# Side-chain changes in a minibinder against a bacterial luciferase-like protein

The target is a bacterial luciferase-like domain-containing protein: MAPRLQFGVLQFFSWPGRRRSIPEVYRRAFERIDIMESSGGYEAVWLAEHHFTSHSVSPSVSMMGTHIAARTERLRIGTAVTLAPMYHPLRLAEEIALLDVLSDGRVNWGAGRGNDPQEFGVFGLDLPSSYARFRENVDIVLRAWQTDRLSYQGEFHSFDNVEVLPKPVQRPHPPVWLAASSLDAIEWSAKAGHSILMDPHSSHADIGVKYAAYRRGLRAAGHSADDRVTPMARLVAVAPTDAEAIEVAAQGAEWTVSSMRDPRRRGLSKKIRLASAEEKAQDTRSPQERYVQDVIIHGSPERVVEQIRRLREEIGLHYLMCAPLSHRSFLLFTEEVIPKLV

Starting binder: MSKKLREFQEEAREALRELKKVLDKLPPNASDEELFQAIFHHLKNYFGEEFWMNISEDQQAILQHEFYKIFPEDSYLLFDAMSQRDDIYSRKYQ

Computed backbone of the complex, before any changes:
Amino acid sequence: MAPRLQFGVLQFFSWPGRRRSIPEVYRRAFERIDIMESSGGYEAVWLAEHHFTSHSVSPSVSMMGTHIAARTERLRIGTAVTLAPMYHPLRLAEEIALLDVLSDGRVNWGAGRGNDPQEFGVFGLDLPSSYARFRENVDIVLRAWQTDRLSYQGEFHSFDNVEVLPKPVQRPHPPVWLAASSLDAIEWSAKAGHSILMDPHSSHADIGVKYAAYRRGLRAAGHSADDRVTPMARLVAVAPTDAEAIEVAAQGAEWTVSSMRDPRRRGLSKKIRLASAEEKAQDTRSPQERYVQDVIIHGSPERVVEQIRRLREEIGLHYLMCAPLSHRSFLLFTEEVIPKLV
Amino acid sequence: MSKKLREFQEEAREALRELKKVLDKLPPNASDEELFQAIFHHLKNYFGEEFWMNISEDQQAILQHEFYKIFPEDSYLLFDAMSQRDDIYSRKYQ
């Protein structure tokens, strides 16, 4: 029996051109989240942590998640992801547990290393040791949630008999997702028995290979591979026509790339067009053109429904974490796409 | 940091010093695509295709750090190069 197709939103708090006031950026985002809640079509909102960028003004996913928990009753609140090396691990354990309590057990805890050298540099954190710190911090958080008093001796932290409070309300703890873009990360996550989050950049074929490797890793480590929820993140551009949708995709992707990177670099400033069959066979496109055309999910509502059905068949997609590239894309996806796939 | 990772860090520094020589020979108006291709091919040739298939997360963090020190304005191109490694990897194991 094929698993039910589920949907979530990767919610950014983007500040393009810094034109709106910050309160208005957040207000509009929360109105979108209210629509997610009332539609019933989404399993979760997923919050990304970013620092020092107008790409997304969301420095604290626990604070943002707490506000969202107060506005919603059913929608789960995911982090995709907390940048675990950037926290003292006991502070992270405390904040996520508190969010779990305040949301009545609606937390999906996603954790990742982070890959922005600027964030590491400004915080005074050592990037070369960041994955070792990530592994240790995840271990500390899980132990802090599952024991009355934590004693720990690690590479970066040591604790003696510390009572970490509160405890989460979900048992044995909130479900855990790890950002895993490499097979090394997938193998570690599978050995630990945690779920994974698939990045928005890998090709769909590559995602299929990674899902298969993940399931093999779970079984080899003695974990069940059944009932795993492994969201695939994708930028999504929906418009009344395919031609309009590709334009939305190109503009949205240009903003995403430039706002996450040095603004003096314009990765996708060129107008993107649909490739002919001959052009695809020769594959003369730039990496950015291939990304917009082949990786971003885009099209009319009917085209997007067909793309998602194909992904279910071809790579076993069962959870799409969409990042809509415009408010109109979000509305069309909610109203015209999801109902045809549930 | 393990001895193996410290040795990789020195190897990464050397690879990137050589890369700087390659990039310095490009025209000053080289496109992001031209920079990407130079970076991708240099690192693939320097470390070998087997490296791209098997680089650990710890090694990636070290490479990101050393790259950013030399090329702070172009750090996204390394991320793109690592993403293209993933495409090569999936083709190998299909």

All structures and effects on binding described here are computed predictions, with no laboratory measurement behind them.

## Trial 1

Might you tell me whether I62Y and Y76T together make this a weaker binder?

Prediction: Yes, a far weaker one. In the starting design, binder I62 on helix 3 rests against target P128, and binder Y76 on helix 4 lies against target R261. The variant cannot be placed reliably on the target. Crowding at 62 or lost surface at 76 could be responsible. The starting design remains the template, the best design so far, on which each trial builds.

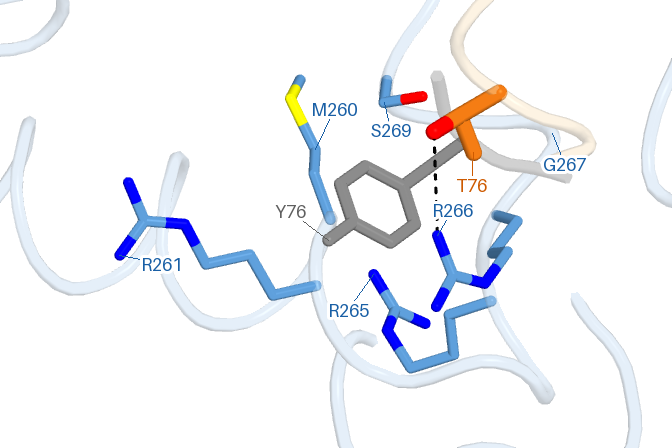
Y76T near target M260, R261 and R265, with the old side chain gray, the new one orange and target residues blue. Dashes in these pictures mark polar contacts in a single prediction; the description keeps to bonds found in a majority of the models.

## Trial 2

Do D58E and E73D leave binding intact?

Prediction: No, they impair it. The longer E58 on binder helix 3 keeps its contact with target Y131 and salt bridge to R135, but approaches the like-charged D184. The shorter D73, in a binder loop, loses the salt bridge to target R264, and the binder shifts. Either effect may contribute, and neither change is kept.

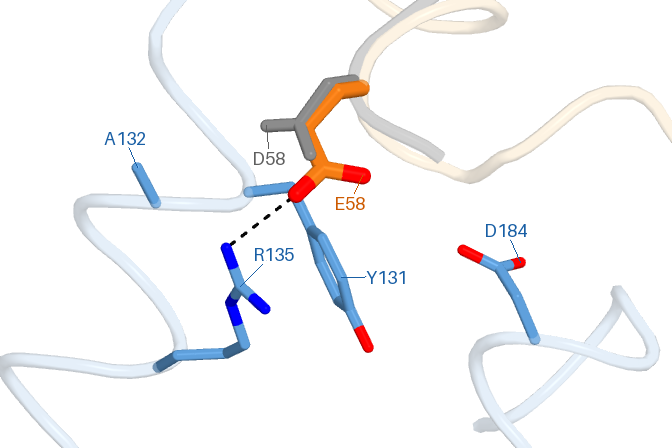
D58E with target Y131, R135 and D184.

## Trial 3

Is complex formation favoured or disfavoured by E33N and L35F?

Prediction: Favoured. On binder helix 2, N33 touches target S286 as the glutamate does. Binder L35 only grazes target R265, whereas F35 settles against R266, plausibly because an aromatic ring offers arginine a broad face. Binder Q37 also gains a hydrogen bond to the backbone of target R285. The credit cannot be divided, and both changes enter the template.

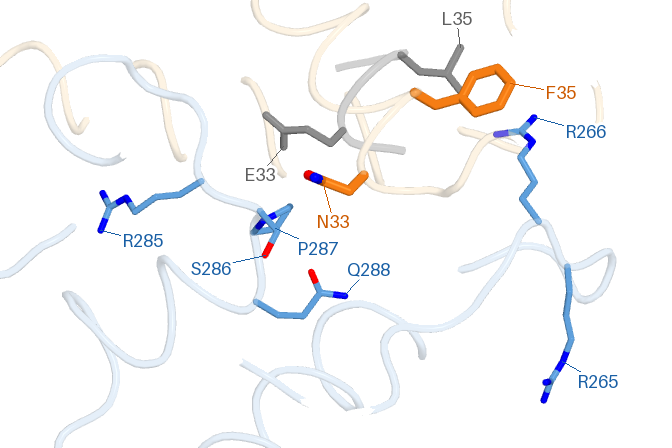
E33N and L35F beside target R265, R266 and S286.

## Trial 4

I wonder, do A61I and R91M weaken the binder?

Prediction: Yes, greatly. In the template, A61 on helix 3 nestles against target L127 and P128, while binder R91 on helix 5 pairs with target D283. No dependable bound arrangement emerges for the variant. Branched isoleucine may not fit the alanine's space, and methionine cannot form a salt bridge. Both changes are dropped.

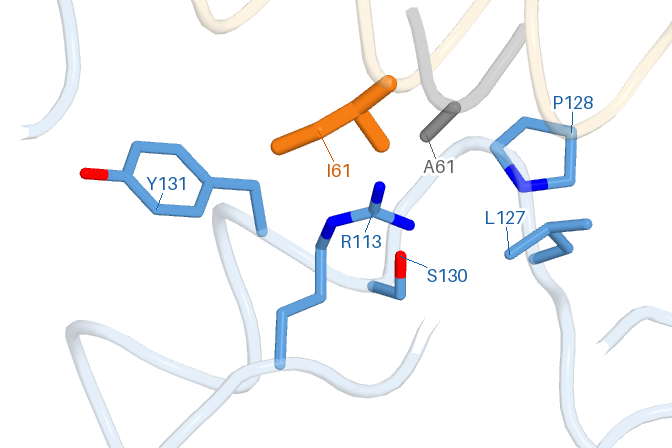
A61I laid onto the template's pose, near target L127, P128 and Y131.

## Trial 5

Does binding stay intact with Y76D and Q94F?

Prediction: No, it suffers. Binder Y76 lies across target M260 and R261, while D76 meets S259 instead. At the binder's tail, Q94 just brushes target A205 and F94 finds no lasting partner. Losing the ring at 76 seems the likelier cause, though the pair does not isolate it. The template stands.

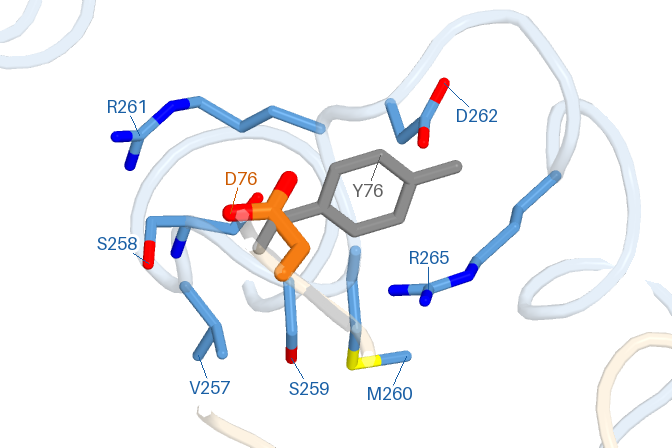
Y76D with target S259, M260 and R261.

## Trial 6

Do H42F and E73D favour or disfavour the complex?

Prediction: Neither; formation is about the same. Position 42 on binder helix 2 has no persistent target contact with either side chain. Here binder D73 retains the salt bridge to target R264, suggesting that the shorter acid can serve in this setting. Neither change is carried forward.

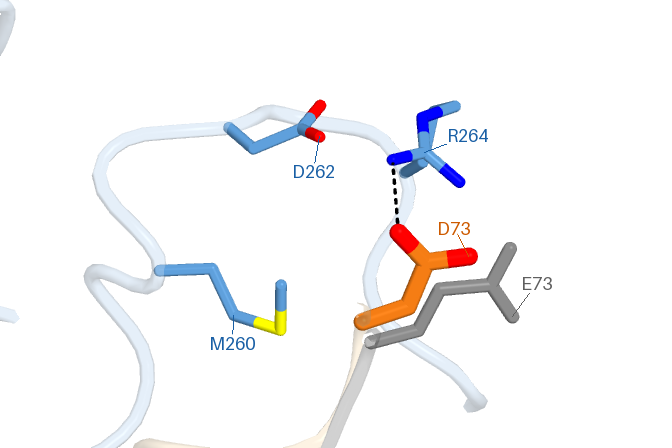
E73D near target D262 and R264.

## Trial 7

Could you tell me if D87A and R91P make a weaker binder?

Prediction: Yes, much weaker. Binder loop residue D87 forms salt bridges with target R285 and R290, although it also lies near target acids. A87 keeps only a backbone hydrogen bond to target D206. Binder P91 gives up the salt bridge to target D283, and the binder shifts. Lost charge pairing and proline's tendency to disturb helices are both plausible causes. The template is unchanged.

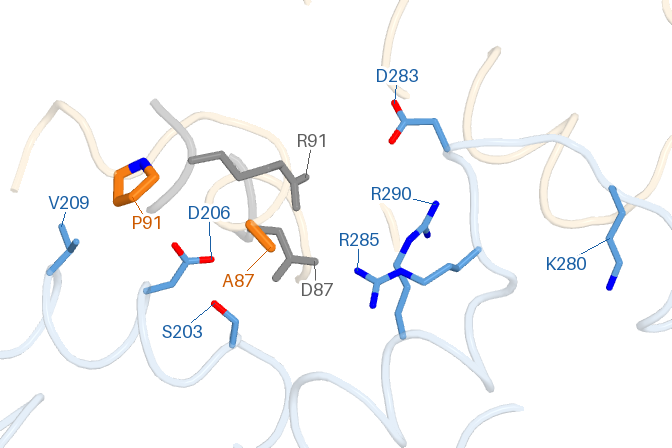
D87A and R91P with target D206, D283, R285 and R290.

## Trial 8

Do S56T and D74I preserve binding?

Prediction: Yes, and they improve it. Both sit in binder loops. With its extra methyl group, T56 rests on target D184, which serine scarcely reaches. Binder I74 trades a salt bridge with target R266 for contact with R265. Closer packing may outweigh the lost charge pairs, which include binder D58 with target R135. Both changes join the template, their separate contributions unknown.

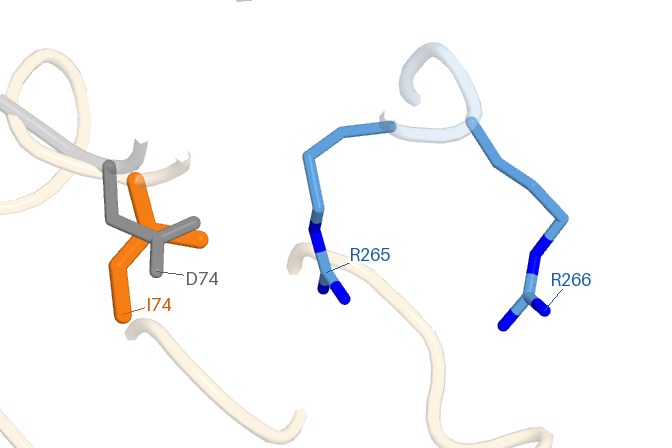
D74I beside target R265 and R266.

## Trial 9

Is association with the target helped or hindered by F35L and H65Y?

Prediction: Neither, to any clear degree. Returning binder position 35 to leucine removes its contact with target R265, while binder Y76 gains a hydrogen bond to that arginine. On binder helix 3, Y65 covers target L127 and P128 as histidine does. The changes may each be tolerated or may offset one another. The template keeps F35 and H65.

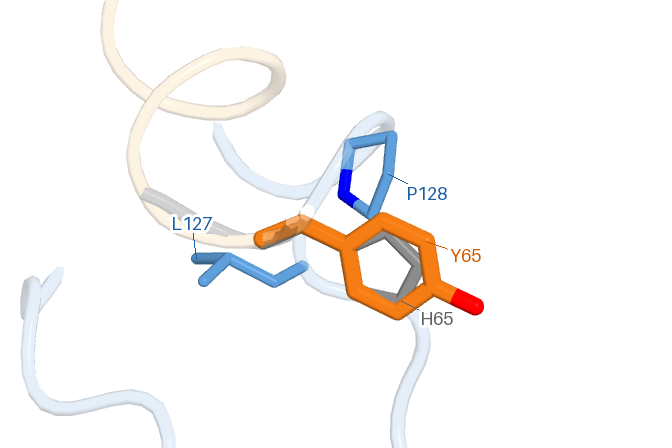
H65Y with target L127 and P128.

## Trial 10

Would you say Y76H and D86R make this a weaker binder?

Prediction: Not weaker, just roughly equivalent. Binder H76 still presents a ring to target R261 but no longer reaches M260. Binder loop residue D86 has a salt bridge to target K210 and a hydrogen bond to S202, yet sits near the like-charged D199. Its replacement, R86, hydrogen-bonds to target S181 instead. Gains and losses may balance, and the template stays.

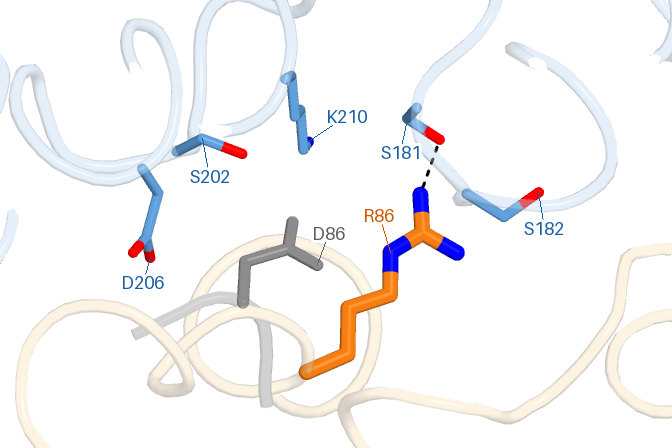
D86R among target S181, S202, D206 and K210.

## Trial 11

Does Y68S leave binding intact?

Prediction: No, it weakens it. Position 68 on binder helix 3 touches target P117 with either side chain, so that contact alone does not explain the result. An aromatic ring probably covers proline more fully than a small, polar serine can. Y68 is retained.

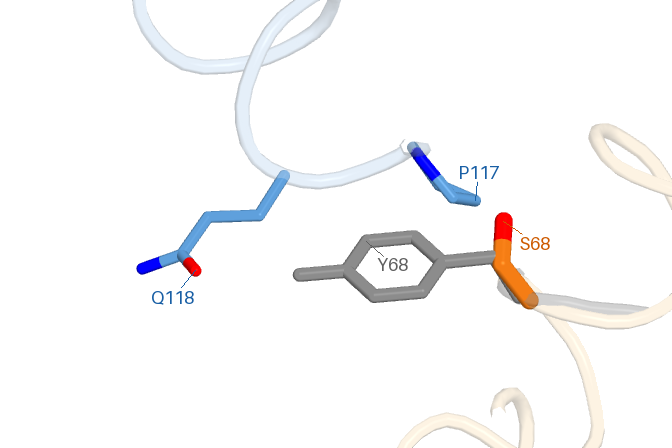
Y68S next to target P117 and Q118.

## Trial 12

Is complex formation favoured or disfavoured by A61L?

Prediction: Strongly disfavoured. Binder A61 fits against target L127 and P128, but with leucine there is no trustworthy placement of the binder. Because this change comes alone, it suggests that helix 3 approaches the target too closely here for a larger side chain. The template keeps alanine.

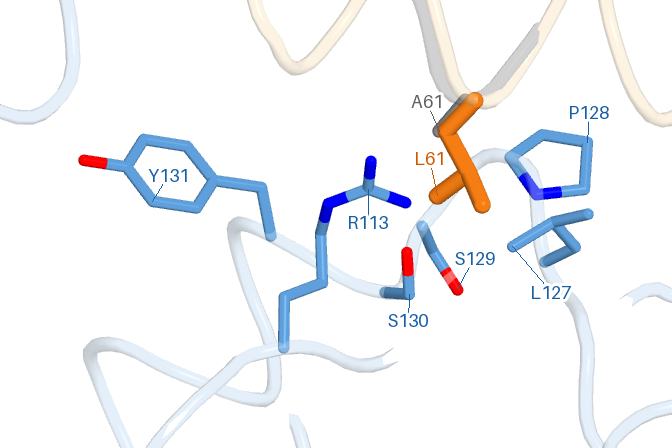
A61L laid onto the template's pose, near target L127, P128 and Y131.

## Trial 13

May I ask whether A61F weakens the binder?

Prediction: Yes, severely. A rigid ring replaces the binder methyl group that meets target L127 and P128, and the bound arrangement again becomes uncertain. Isoleucine, leucine and phenylalanine are all hydrophobic, so their shared difficulty is probably size. The change is discarded.

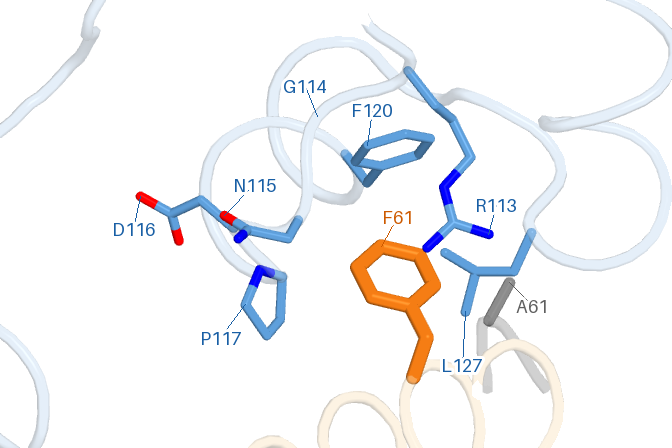
A61F with target R113, N115, F120 and L127.

## Trial 14

Does binding hold up under N33D?

Prediction: Yes, essentially untouched. Binder D33 keeps the contact with target S286 and adds a salt bridge to K270. Elsewhere, binder D32 loses touch with target L268, and binder D86 loses its hydrogen bond to target S202. The new charge pair may merely offset such losses, or the cost of shedding water. N33 stays.

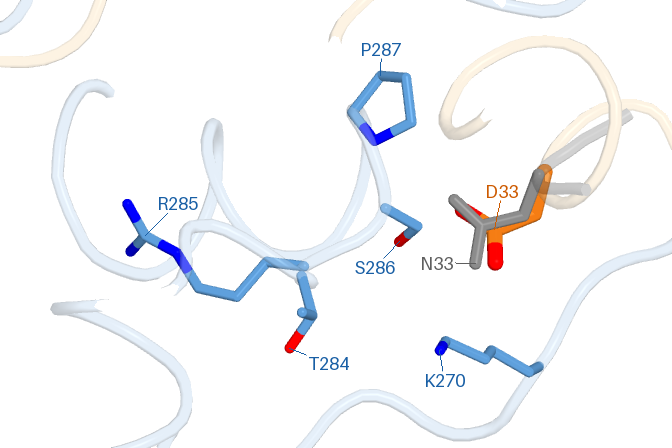
N33D near target K270 and S286.

## Trial 15

Does D80F favour or disfavour formation of the complex?

Prediction: It favours it. On binder helix 4, D80 touches only target P287. F80 keeps that contact and extends to target V257, M260 and Y291. This largely nonpolar patch probably suits an aromatic ring better than a carboxylate, which is costly to bury. Binder Y76 also gains a hydrogen bond to target R261. F80 enters the template.

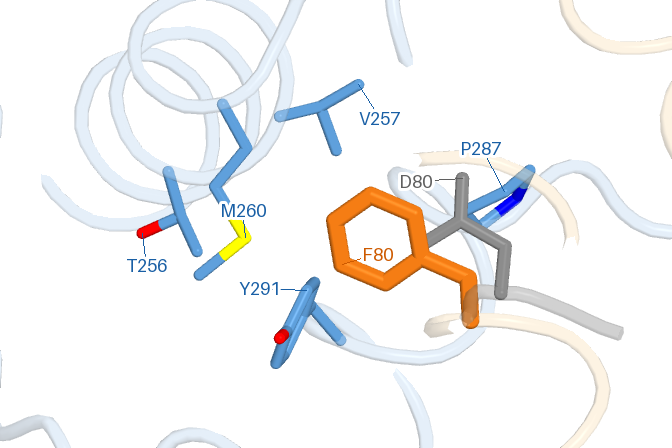
D80F with target V257, M260, P287 and Y291.

## Trial 16

I wonder whether E57L and Q64S make a weaker binder?

Prediction: Yes, by a wide margin. On binder helix 3, E57 forms a salt bridge with target R113 and hydrogen bonds with S181 and S182. L57 still lies against target Y131 and makes backbone hydrogen bonds, but its side chain cannot supply those polar links. Binder Q64 hydrogen-bonds to target R113, whereas S64 only skims target P117 and L127. Losing this polar network probably explains the decline, though neither change is isolated. Both are dropped.

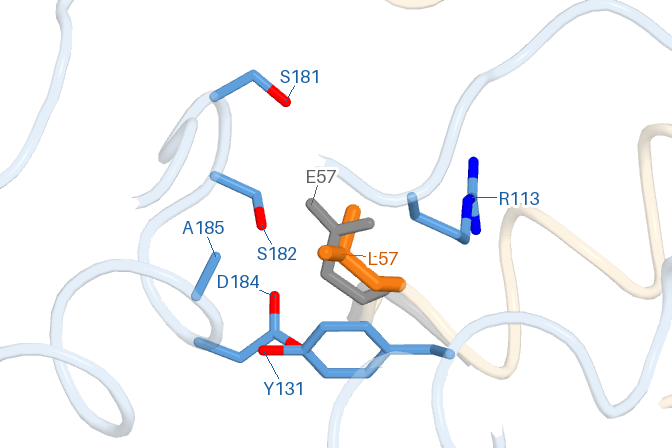
E57L among target R113, Y131, S181, S182 and D184.

## Which design ranks highest?

The template from trial 15, carrying E33N, L35F, S56T, D74I and D80F, ranks highest. It is predicted to bind far better than the start, with a confidently modelled interface.

Its sequence: MSKKLREFQEEAREALRELKKVLDKLPPNASDNEFFQAIFHHLKNYFGEEFWMNITEDQQAILQHEFYKIFPEISYLLFFAMSQRDDIYSRKYQ

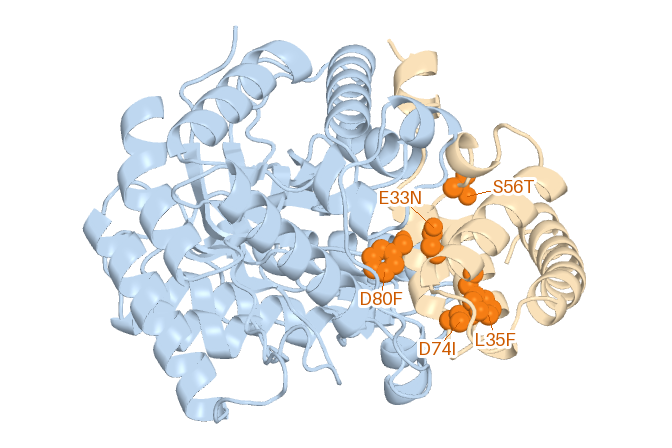
The whole final complex, with the target pale blue, the binder pale orange and side chains that differ from the start as orange spheres.

## What does this target want from a binder?

On binder helix 3, the predictions favour a small alanine at 61 against target L127 and P128, and tyrosine over serine at 68 against target P117. They also favour keeping the polar binder pair E57 and Q64, which engages target R113.

On helix 4, they favour phenylalanine at 80 for the target patch of V257, M260, P287 and Y291, the only gain traced to a single change. A ring at binder 76 beside target R261 also appears preferable, though that evidence comes from paired changes.

Binder N33 with F35, and T56 with I74, are favoured as pairs, and each pair sets a hydrophobic side chain against target R265. Positions 33, 35 and 65 nevertheless seem to allow alternatives.

The predictions argue against bulk at binder 61, small polar residues at 68 or 76, and replacing E57 and Q64 with leucine and serine, or D87 and R91 with alanine and proline. An added salt bridge does not by itself ensure better predicted binding.